# Editing an antibody against phosphocarrier protein HPr

The target is phosphocarrier protein HPr from Eubacteriales: MKYFDYTIQNPTGLHARPASNLIMTARTWQSEITLEKGEKTANPKSLMSVLALNVNQGDTIRITATGVDEEEAIAGMEEFVKKNL

The starting antibody Fv, numbered sequentially along each chain (H: marks heavy, L: marks light, and target residues have no prefix), is: VH: QVQLQQSGPRLVRPSQTLSLTCAISGDSISTEFVYWSWIRQSPSRGLEWLGRTYFDDGWGNDYAVSVKSRITVNPDTSRNQFTLQLNSVTPEDTALYYCAREPLLFLFEGHDYRDYWGQGTLVTVSS VL: QSALTQPASVSGSPGQSITISCTGTSSEIGRFLLVNWYQQHPDKAPKVLLYEVTNRPSGVSSRFSGSKSGNTASLTISGLQAEDQADYHCSSYTKDFLWVFGGGTKLTVL

Co-folded model of the target and the binder:
């Protein structure tokens, strides 16, 4: 299991378009990926679940990857959030 | 029911600007979770996505690399329509042009997936 | 050169099953090959047949099914019928989330 924390820089936060792109990116790997804000957890296969986290600029999220390709998955997800969020 | 109705000239001279309009009924151009796209089709290149406009806390655009320097896609909220402008056309831009509603939520979660396409406009670029 | 490769044509007889492939061969496609399939009859706009590899919208026959293995998605049409004669297009997304289409496949029903 690998994870990282990230504080959202994007002024609009995790709105529908960036949330959809995050979900598409998460499907690249076999590892199970989870997205957390505080005690809330989202299924990255569910856009409505991700939007329900209500992630805004300045919020800190945790992304966790567990599986055979977890090292690649966590590196790829960290690259995504740094570029787009 | 969503419908897309295309309009615009069918003949454009080389070096001029190709302009097409897509009028939307049964939906709002400001609807979240969708993209409003232009696609063209020719025998030599098949279907080719050109670009889109979208509303997600403000208006944005994405364009295909092949046309990025020449293309503009604009929303018109007052008329509930969006336009294609393709500058400096050549005969290679001759194609059947479609507008379409591209679903943002192709990762379905209890929403019925539907795509909507305009009827197509054959644009010839010729002197 | 297309980022998605399809055979130019396939053919089959009524009642047979046929398969059309769509292969991501460009680094621009990325690894998340999320493929849609479109059917296009002559003089008509394309219409979605399958989305997200396997899902059928309401009203699409269960004779149409999809699968993916590695970098290749497949559309299978079972119980081939005359009205299945059409062009079939796959689409996916680039690493920058831009929409792209395959070159298309002409299906002839003999």
């Amino acid at each position: 299991m690998k994870y990282f924390d990230y504080t959202i820089q994007n002024p609009t936060g995790l709105h529908a378009r960036p949330a959809s792109n995050l979900i598409m990116t998460a499907r690249t790997w076999q590892s199970e990926i989870t997205l957390e804000k505080g005690e809330k957890t989202a299924n990255p296969k569910s856009l409505m679940s991700v939007l329900a986290l209500n992630v805004n600029q300045g919020d800190t999220i945790r992304i966790t990857a567990t599986g055979v390709d977890e090292e690649e998955a966590i590196a790829g997800m960290e690259e995504f959030v740094k570029k787009n969020l | 029911q969503v419908q897309l109705q295309q309009s615009g000239p069918r003949l454009v001279r080389p070096s001029q600007t190709l302009s097409l309009t897509c009028a939307i009924s049964g939906d709002s151009i400001s609807t979240e979770f969708v993209y409003w796209s232009w696609i063209r089709q020719s025998p030599s290149r098949g279907l080719e996505w050109l670009g889109r406009t979208y509303f997600d806390d403000g208006w944005g655009n994405d364009y295909a690399v092949s046309v990025k320097s020449r293309i503009t896609v604009n929303p018109d909220t007052s008329r509930n329509q969006f336009t294609l402008q393709l500058n400096s056309v050549t005969p290679e831009d001759t194609a059947l042009y479609y507008c379409a509603r591209e679903p943002l939520l192709f990762l379905f979660e209890g929403h019925d997936y539907r795509d909507y396409w305009g009827q197509g406009t054959l644009v010839t670029v010729s002197s | 050169q297309s980022a998605l490769t399809q055979p130019a044509s396939v053919s089959g007889s009524p009642g047979q099953s046929i398969t059309i492939s769509c292969t991501g061969t460009s680094s621009e496609i990325g690894r998340f090959l999320l493929v849609n399939w479109y059917q296009q009859h002559p003089d008509k706009a394309p219409k979605v047949l399958l989305y997200e590899v396997t899902n059928r919208p309401s009203g699409v026959s269960s004779r149409f099914s999809g699968s993916k293995s590695g970098n290749t998605a497949s559309l299978t049409i079972s119980g081939l019928q005359a009205e299945d004669q059409a062009d079939y297009h796959c689409s996916s997304y680039t690493k920058d989330f831009l929409w792209v289409f395959g070159g298309g496949t002409k299906l002839t029903v003999l």

All structures and outcomes here are computed predictions, and none has been tested in the laboratory.

## Variant 1

Changing H:aspartate 56 to glutamate is predicted to diminish binding greatly. In the parent sequence, the best design so far, this CDR-H2 residue rests against Arg17 and hydrogen-bonds to its backbone. The variant cannot be placed reliably on the target. Since glutamate keeps the charge, its extra length is the likely problem.

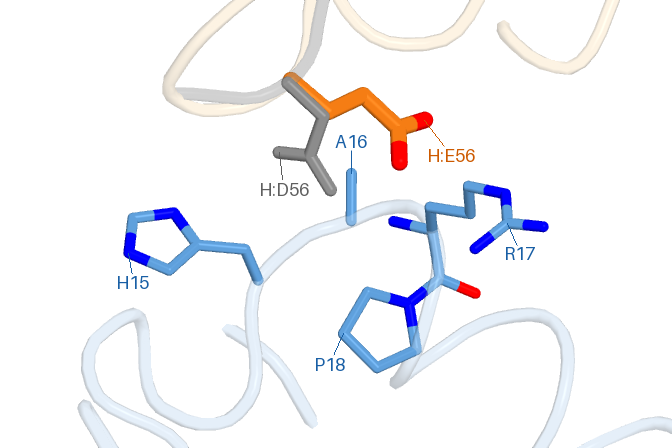
The edit of H:aspartate 56 to glutamate is overlaid on the parent pose near Arg17, with the old side chain gray, the new one orange and target residues blue. The close-ups each come from a single predicted structure, whose polar contacts are dashed; some don't hold up in repeat predictions, and the text doesn't count them.

## Variant 2

With H:aspartate 56 to leucine, the antibody is predicted to bind more weakly. Leucine touches Ala16 and Arg17 but can hydrogen-bond only through its own backbone. The pose shifts: H:Asp57 gains hydrogen bonds to His15 and Ala16, while H:Glu109 loses one to Ser46. The new contacts apparently cannot replace aspartate's polar fit.

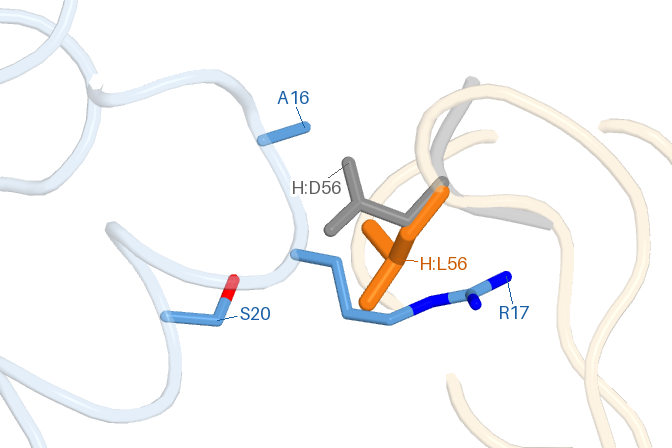
The edit of H:aspartate 56 to leucine appears in the new pose beside Ala16, Arg17 and Ser20.

## Variant 3

Pairing H:aspartate 56 to lysine with L:phenylalanine 97 to isoleucine comes out far behind in the prediction. Lysine brings positive charge toward Arg17, and isoleucine removes a CDR-L3 ring that lies against Asn21, Met24 and Phe80. No dependable pose emerges, and either edit could be responsible.

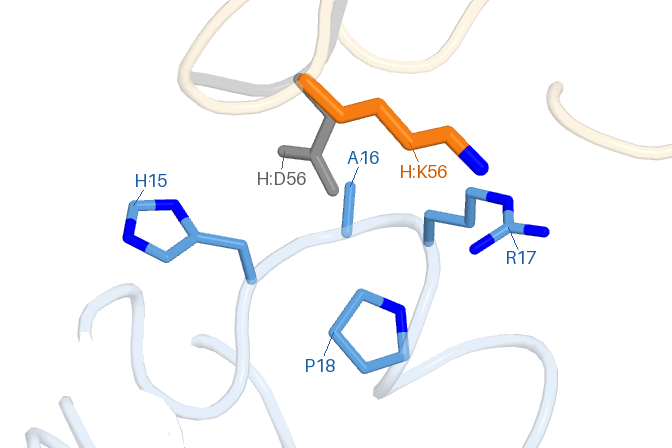
The edit of H:aspartate 56 to lysine is overlaid on the parent pose near His15 and Arg17.

## Variant 4

Together, H:tyrosine 35 to phenylalanine and L:phenylalanine 97 to leucine are predicted to diminish binding sharply. The first removes the hydroxyl from a CDR-H1 residue that hydrogen-bonds to Arg17, and the second shrinks the side chain beside Met24 and Phe80. Both losses may matter, but the variant's placement is too uncertain to read.

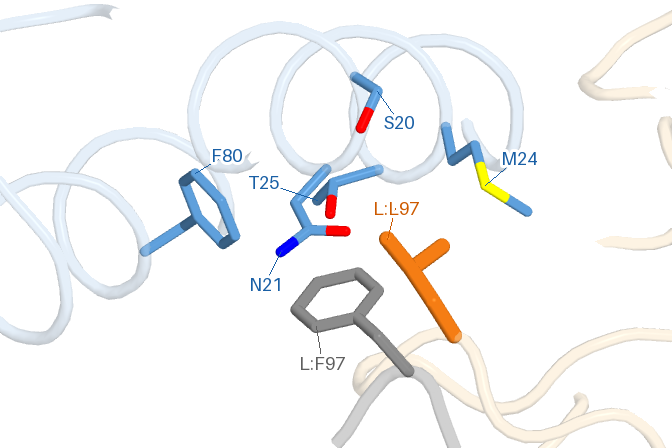
The edit of L:phenylalanine 97 to leucine is shown with Asn21, Met24 and Phe80.

## Variant 5

The variant carrying H:glutamate 109 to glutamine and L:phenylalanine 97 to isoleucine is predicted to bind much more weakly. In the parent, H:Glu109 of CDR-H3 hydrogen-bonds to Ser46 and the Leu47 backbone. Neutral glutamine might accept such bonds less well, but the L:Phe97 ring is also gone, and there is no trustworthy pose to inspect.

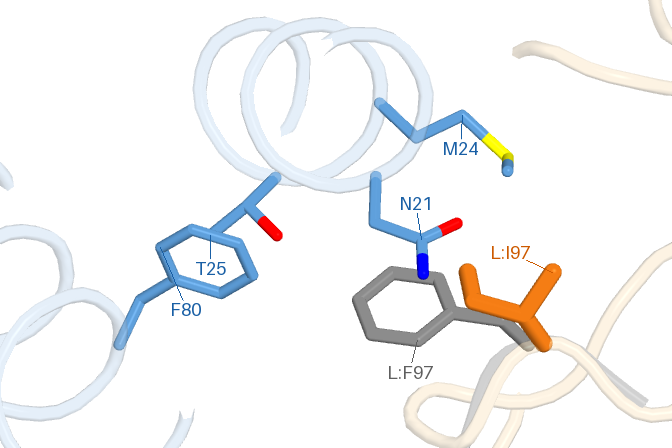
The edit of L:phenylalanine 97 to isoleucine is overlaid on the parent pose beside Met24 and Phe80.

## Variant 6

Combining H:leucine 104 to histidine with L:arginine 31 to glutamine comes out behind in the prediction. H:Leu104 in CDR-H3 sits against Ala16 and Arg17, whereas the more polar histidine makes no lasting contact. In CDR-L1, L:Arg31 touches Thr28 and forms a salt bridge with Glu72; glutamine trades both for contact with Met24. Either loss could explain the result.

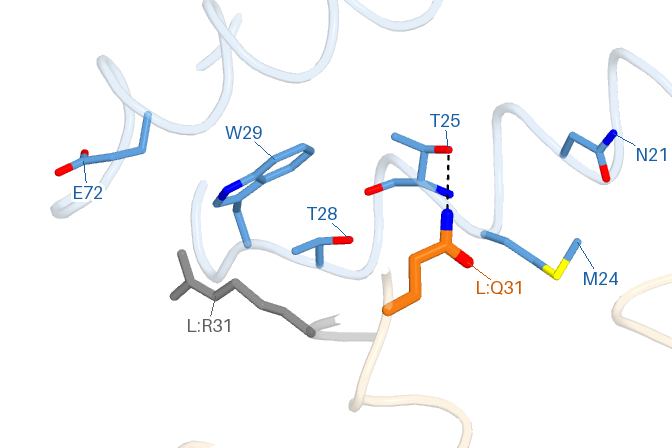
The edit of L:arginine 31 to glutamine is shown with Met24, Thr28 and Glu72.

## Variant 7

Changing H:phenylalanine 106 to valine and L:phenylalanine 32 to glutamine is predicted to diminish binding severely. The parent's rings, in CDR-H3 and CDR-L1, meet Met24 and Thr28 respectively. The variant finds no convincing pose, perhaps because it offers this target helix less nonpolar surface.

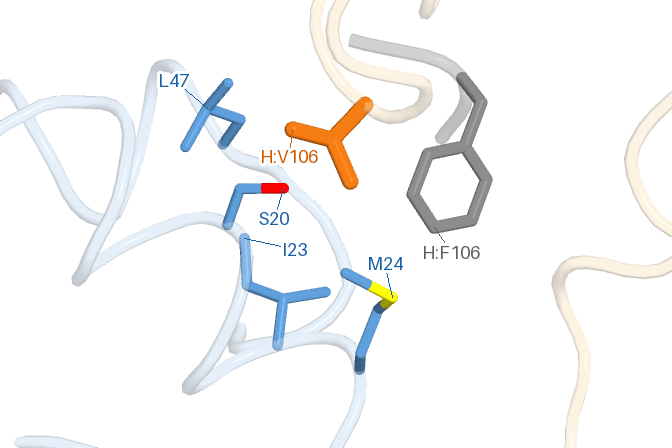
The edit of H:phenylalanine 106 to valine is overlaid on the parent pose near Ile23, Met24 and Leu47.

## Variant 8

With H:aspartate 57 to glutamate and L:arginine 31 to asparagine, the antibody is predicted to bind more weakly. In CDR-H2, H:Glu57 keeps aspartate's contact with His15 but leaves Thr12. The short, neutral L:Asn31 only grazes Thr28 and loses the Glu72 salt bridge. The two effects cannot be separated.

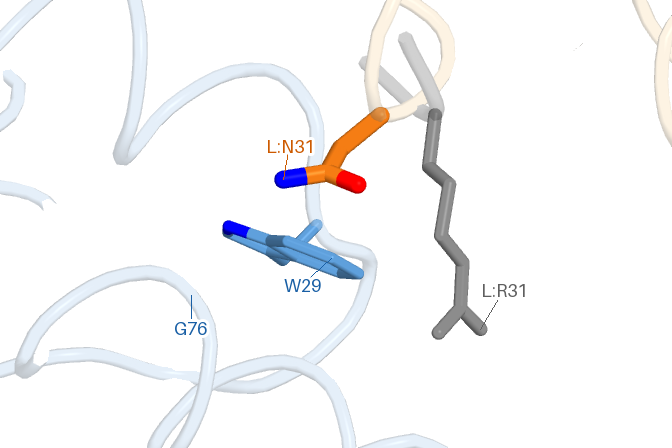
The edit of L:arginine 31 to asparagine appears in the new pose with Trp29 and Gly76.

## Variant 9

Pairing H:aspartate 112 to arginine with L:leucine 34 to tyrosine is predicted to boost binding. In CDR-L1, tyrosine keeps leucine's contact with Met24 and adds a hydrogen bond to that residue's backbone, which a leucine side chain cannot make. Neither H:Asp112 nor H:Arg112, in CDR-H3, consistently touches the target. Elsewhere, hydrogen bonds form from H:Asp56 to His15 and from L:Arg31 to Thr28, while H:Glu109 leaves Ser46. Tyrosine offers the more visible explanation, but arginine could act indirectly. Both edits enter the parent sequence.

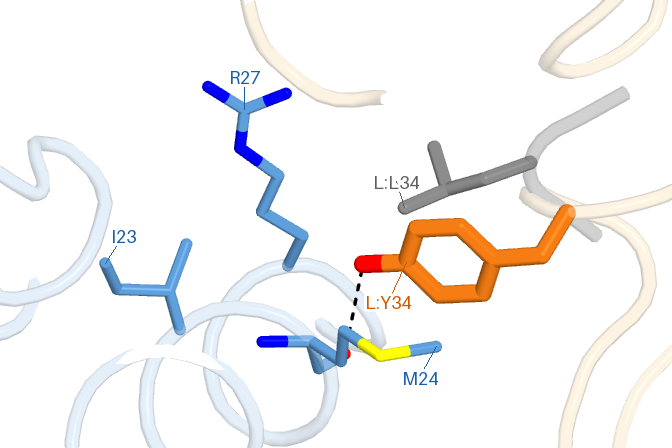
The edit of L:leucine 34 to tyrosine is shown with Ile23, Met24 and Arg27.

## Variant 10

The combination of H:leucine 105 to phenylalanine and L:phenylalanine 97 to leucine comes out far behind the new parent in the prediction. H:Leu105 in CDR-H3 only brushes Ser20 and Leu47. A ring might crowd that spot, or the loss of L:Phe97 might dominate; the pose is too uncertain to tell.

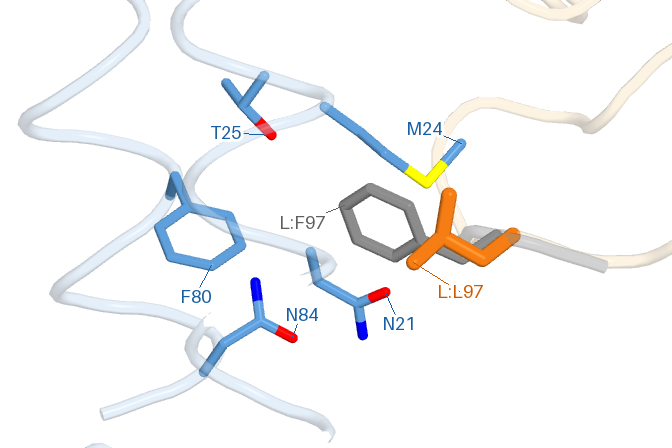
The edit of L:phenylalanine 97 to leucine is overlaid on the parent pose near Met24, Phe80 and Asn84.

## Variant 11

Changing H:aspartate 56 to serine and H:aspartate 57 to leucine is predicted to diminish binding greatly. Serine keeps the hydrogen bond to His15 but loses those to the Ala16 and Arg17 backbone, while leucine touches His15 but not Thr12. Backbone amides at the start of a helix often favor a nearby negative charge, so removing both carboxylates is plausibly costly.

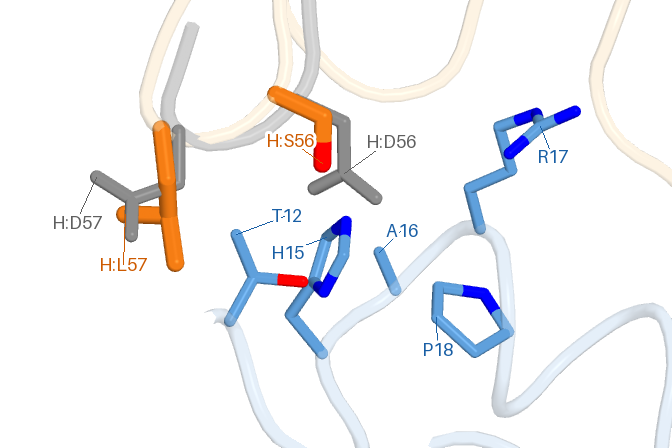
The edits of H:aspartate 56 to serine and H:aspartate 57 to leucine appear with Thr12, His15, Ala16 and Arg17.

## Variant 12

With H:tyrosine 35 to glutamate, the antibody is predicted to bind more tightly. A salt bridge to Arg17 replaces tyrosine's hydrogen bond and packing. Arg17 lies near the similarly charged H:Arg52, so an acid probably suits this spot. That seems to outweigh the lost hydrogen bonds from H:Tyr54 to Arg17 and from H:Asp56 to His15. The edit joins the parent sequence.

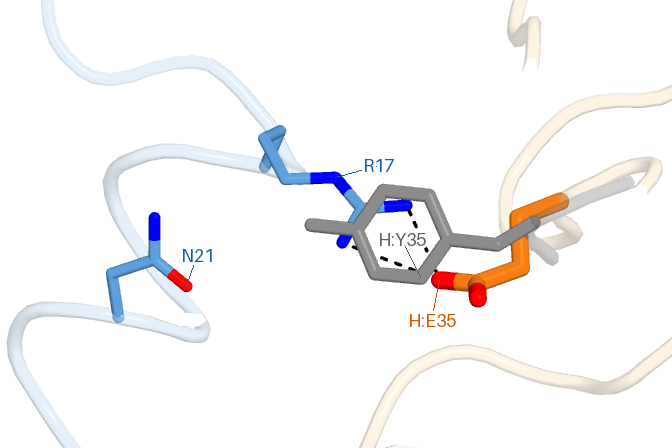
The edit of H:tyrosine 35 to glutamate is shown with Arg17 and Asn21.

## Variant 13

Together, H:aspartate 56 to glutamate and H:glycine 110 to proline come out behind in the prediction. Glutamate gains a salt bridge to Arg17 and still bonds to its backbone, but loses the hydrogen bond to the Ala16 backbone. Neither H:Gly110 nor H:Pro110 holds a target contact, although proline could constrain CDR-H3.

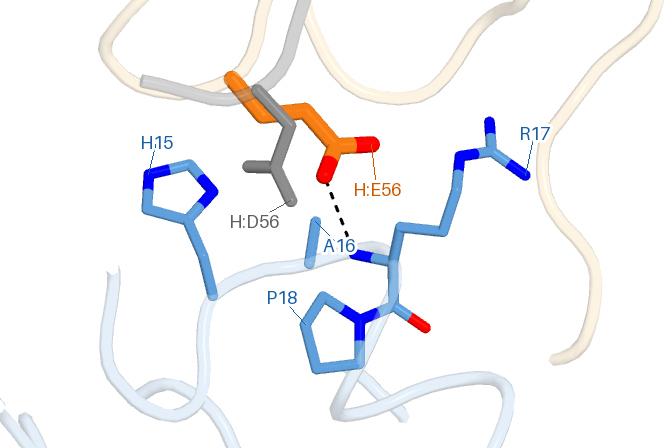
The edit of H:aspartate 56 to glutamate is shown with His15, Ala16 and Arg17.

## Variant 14

The variant with H:aspartate 56 to glutamate and H:aspartate 57 to glycine is predicted to bind more weakly. Glutamate again pairs with Arg17 but leaves His15 and Ala16, and glycine gives up its own position's contact with His15. This suggests that the added salt bridge does not repay the lost fit.

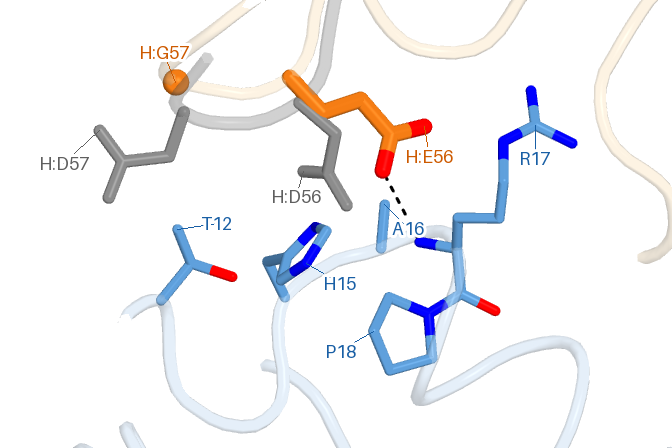
The edits of H:aspartate 56 to glutamate and H:aspartate 57 to glycine appear with His15, Ala16 and Arg17.

## Variant 15

Changing L:arginine 31 to phenylalanine is predicted to diminish binding. Both side chains lie against Thr28. Elsewhere, L:Phe97 loses contact with Met24 and H:Asp56 regains its hydrogen bond to His15, so the contacts give no clear explanation.

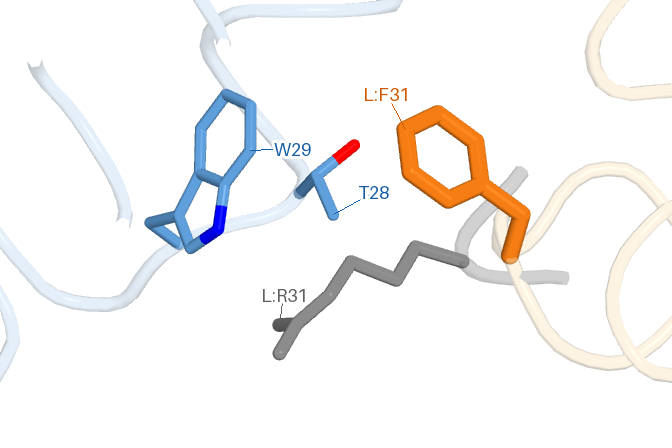
The edit of L:arginine 31 to phenylalanine is shown with Thr28 and Trp29.

## The final design and what the predictions favor

Variant 12 is the best design, predicted to bind far more tightly than the start. It carries H:tyrosine 35 to glutamate, H:aspartate 112 to arginine and L:leucine 34 to tyrosine.

Its sequence is: VH: QVQLQQSGPRLVRPSQTLSLTCAISGDSISTEFVEWSWIRQSPSRGLEWLGRTYFDDGWGNDYAVSVKSRITVNPDTSRNQFTLQLNSVTPEDTALYYCAREPLLFLFEGHRYRDYWGQGTLVTVSS VL: QSALTQPASVSGSPGQSITISCTGTSSEIGRFLYVNWYQQHPDKAPKVLLYEVTNRPSGVSSRFSGSKSGNTASLTISGLQAEDQADYHCSSYTKDFLWVFGGGTKLTVL

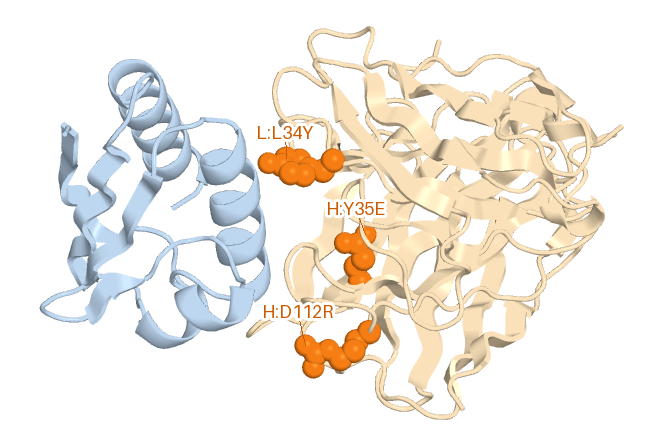
The whole final complex shows the target in pale blue, the binder in pale orange and the side chains that differ from the start as orange spheres.

Around His15, Ala16 and Arg17, the predictions favor precisely placed acids: H:Glu35 for the Arg17 side chain and the short H:Asp56 for the Ala16 and Arg17 backbone. H:Phe33, H:Tyr54, H:Asp57 and H:Leu104 pack around this patch.

Around Met24, they favor aromatic side chains, supplied by H:Phe106, L:Phe32, L:Tyr34, L:Tyr93 and L:Phe97. Beyond these, H:Leu107 covers Leu47, L:Asp96 pairs with Lys83, and L:Arg31 is preferred to phenylalanine beside Thr28.

The predictions argue against lengthening H:Asp56 or removing its charge, and against trading the rings near Met24 for smaller side chains. Every variant lacking L:Phe97 falls far behind, although this ring, like H:Phe106 and L:Phe32, is only ever replaced alongside a second edit.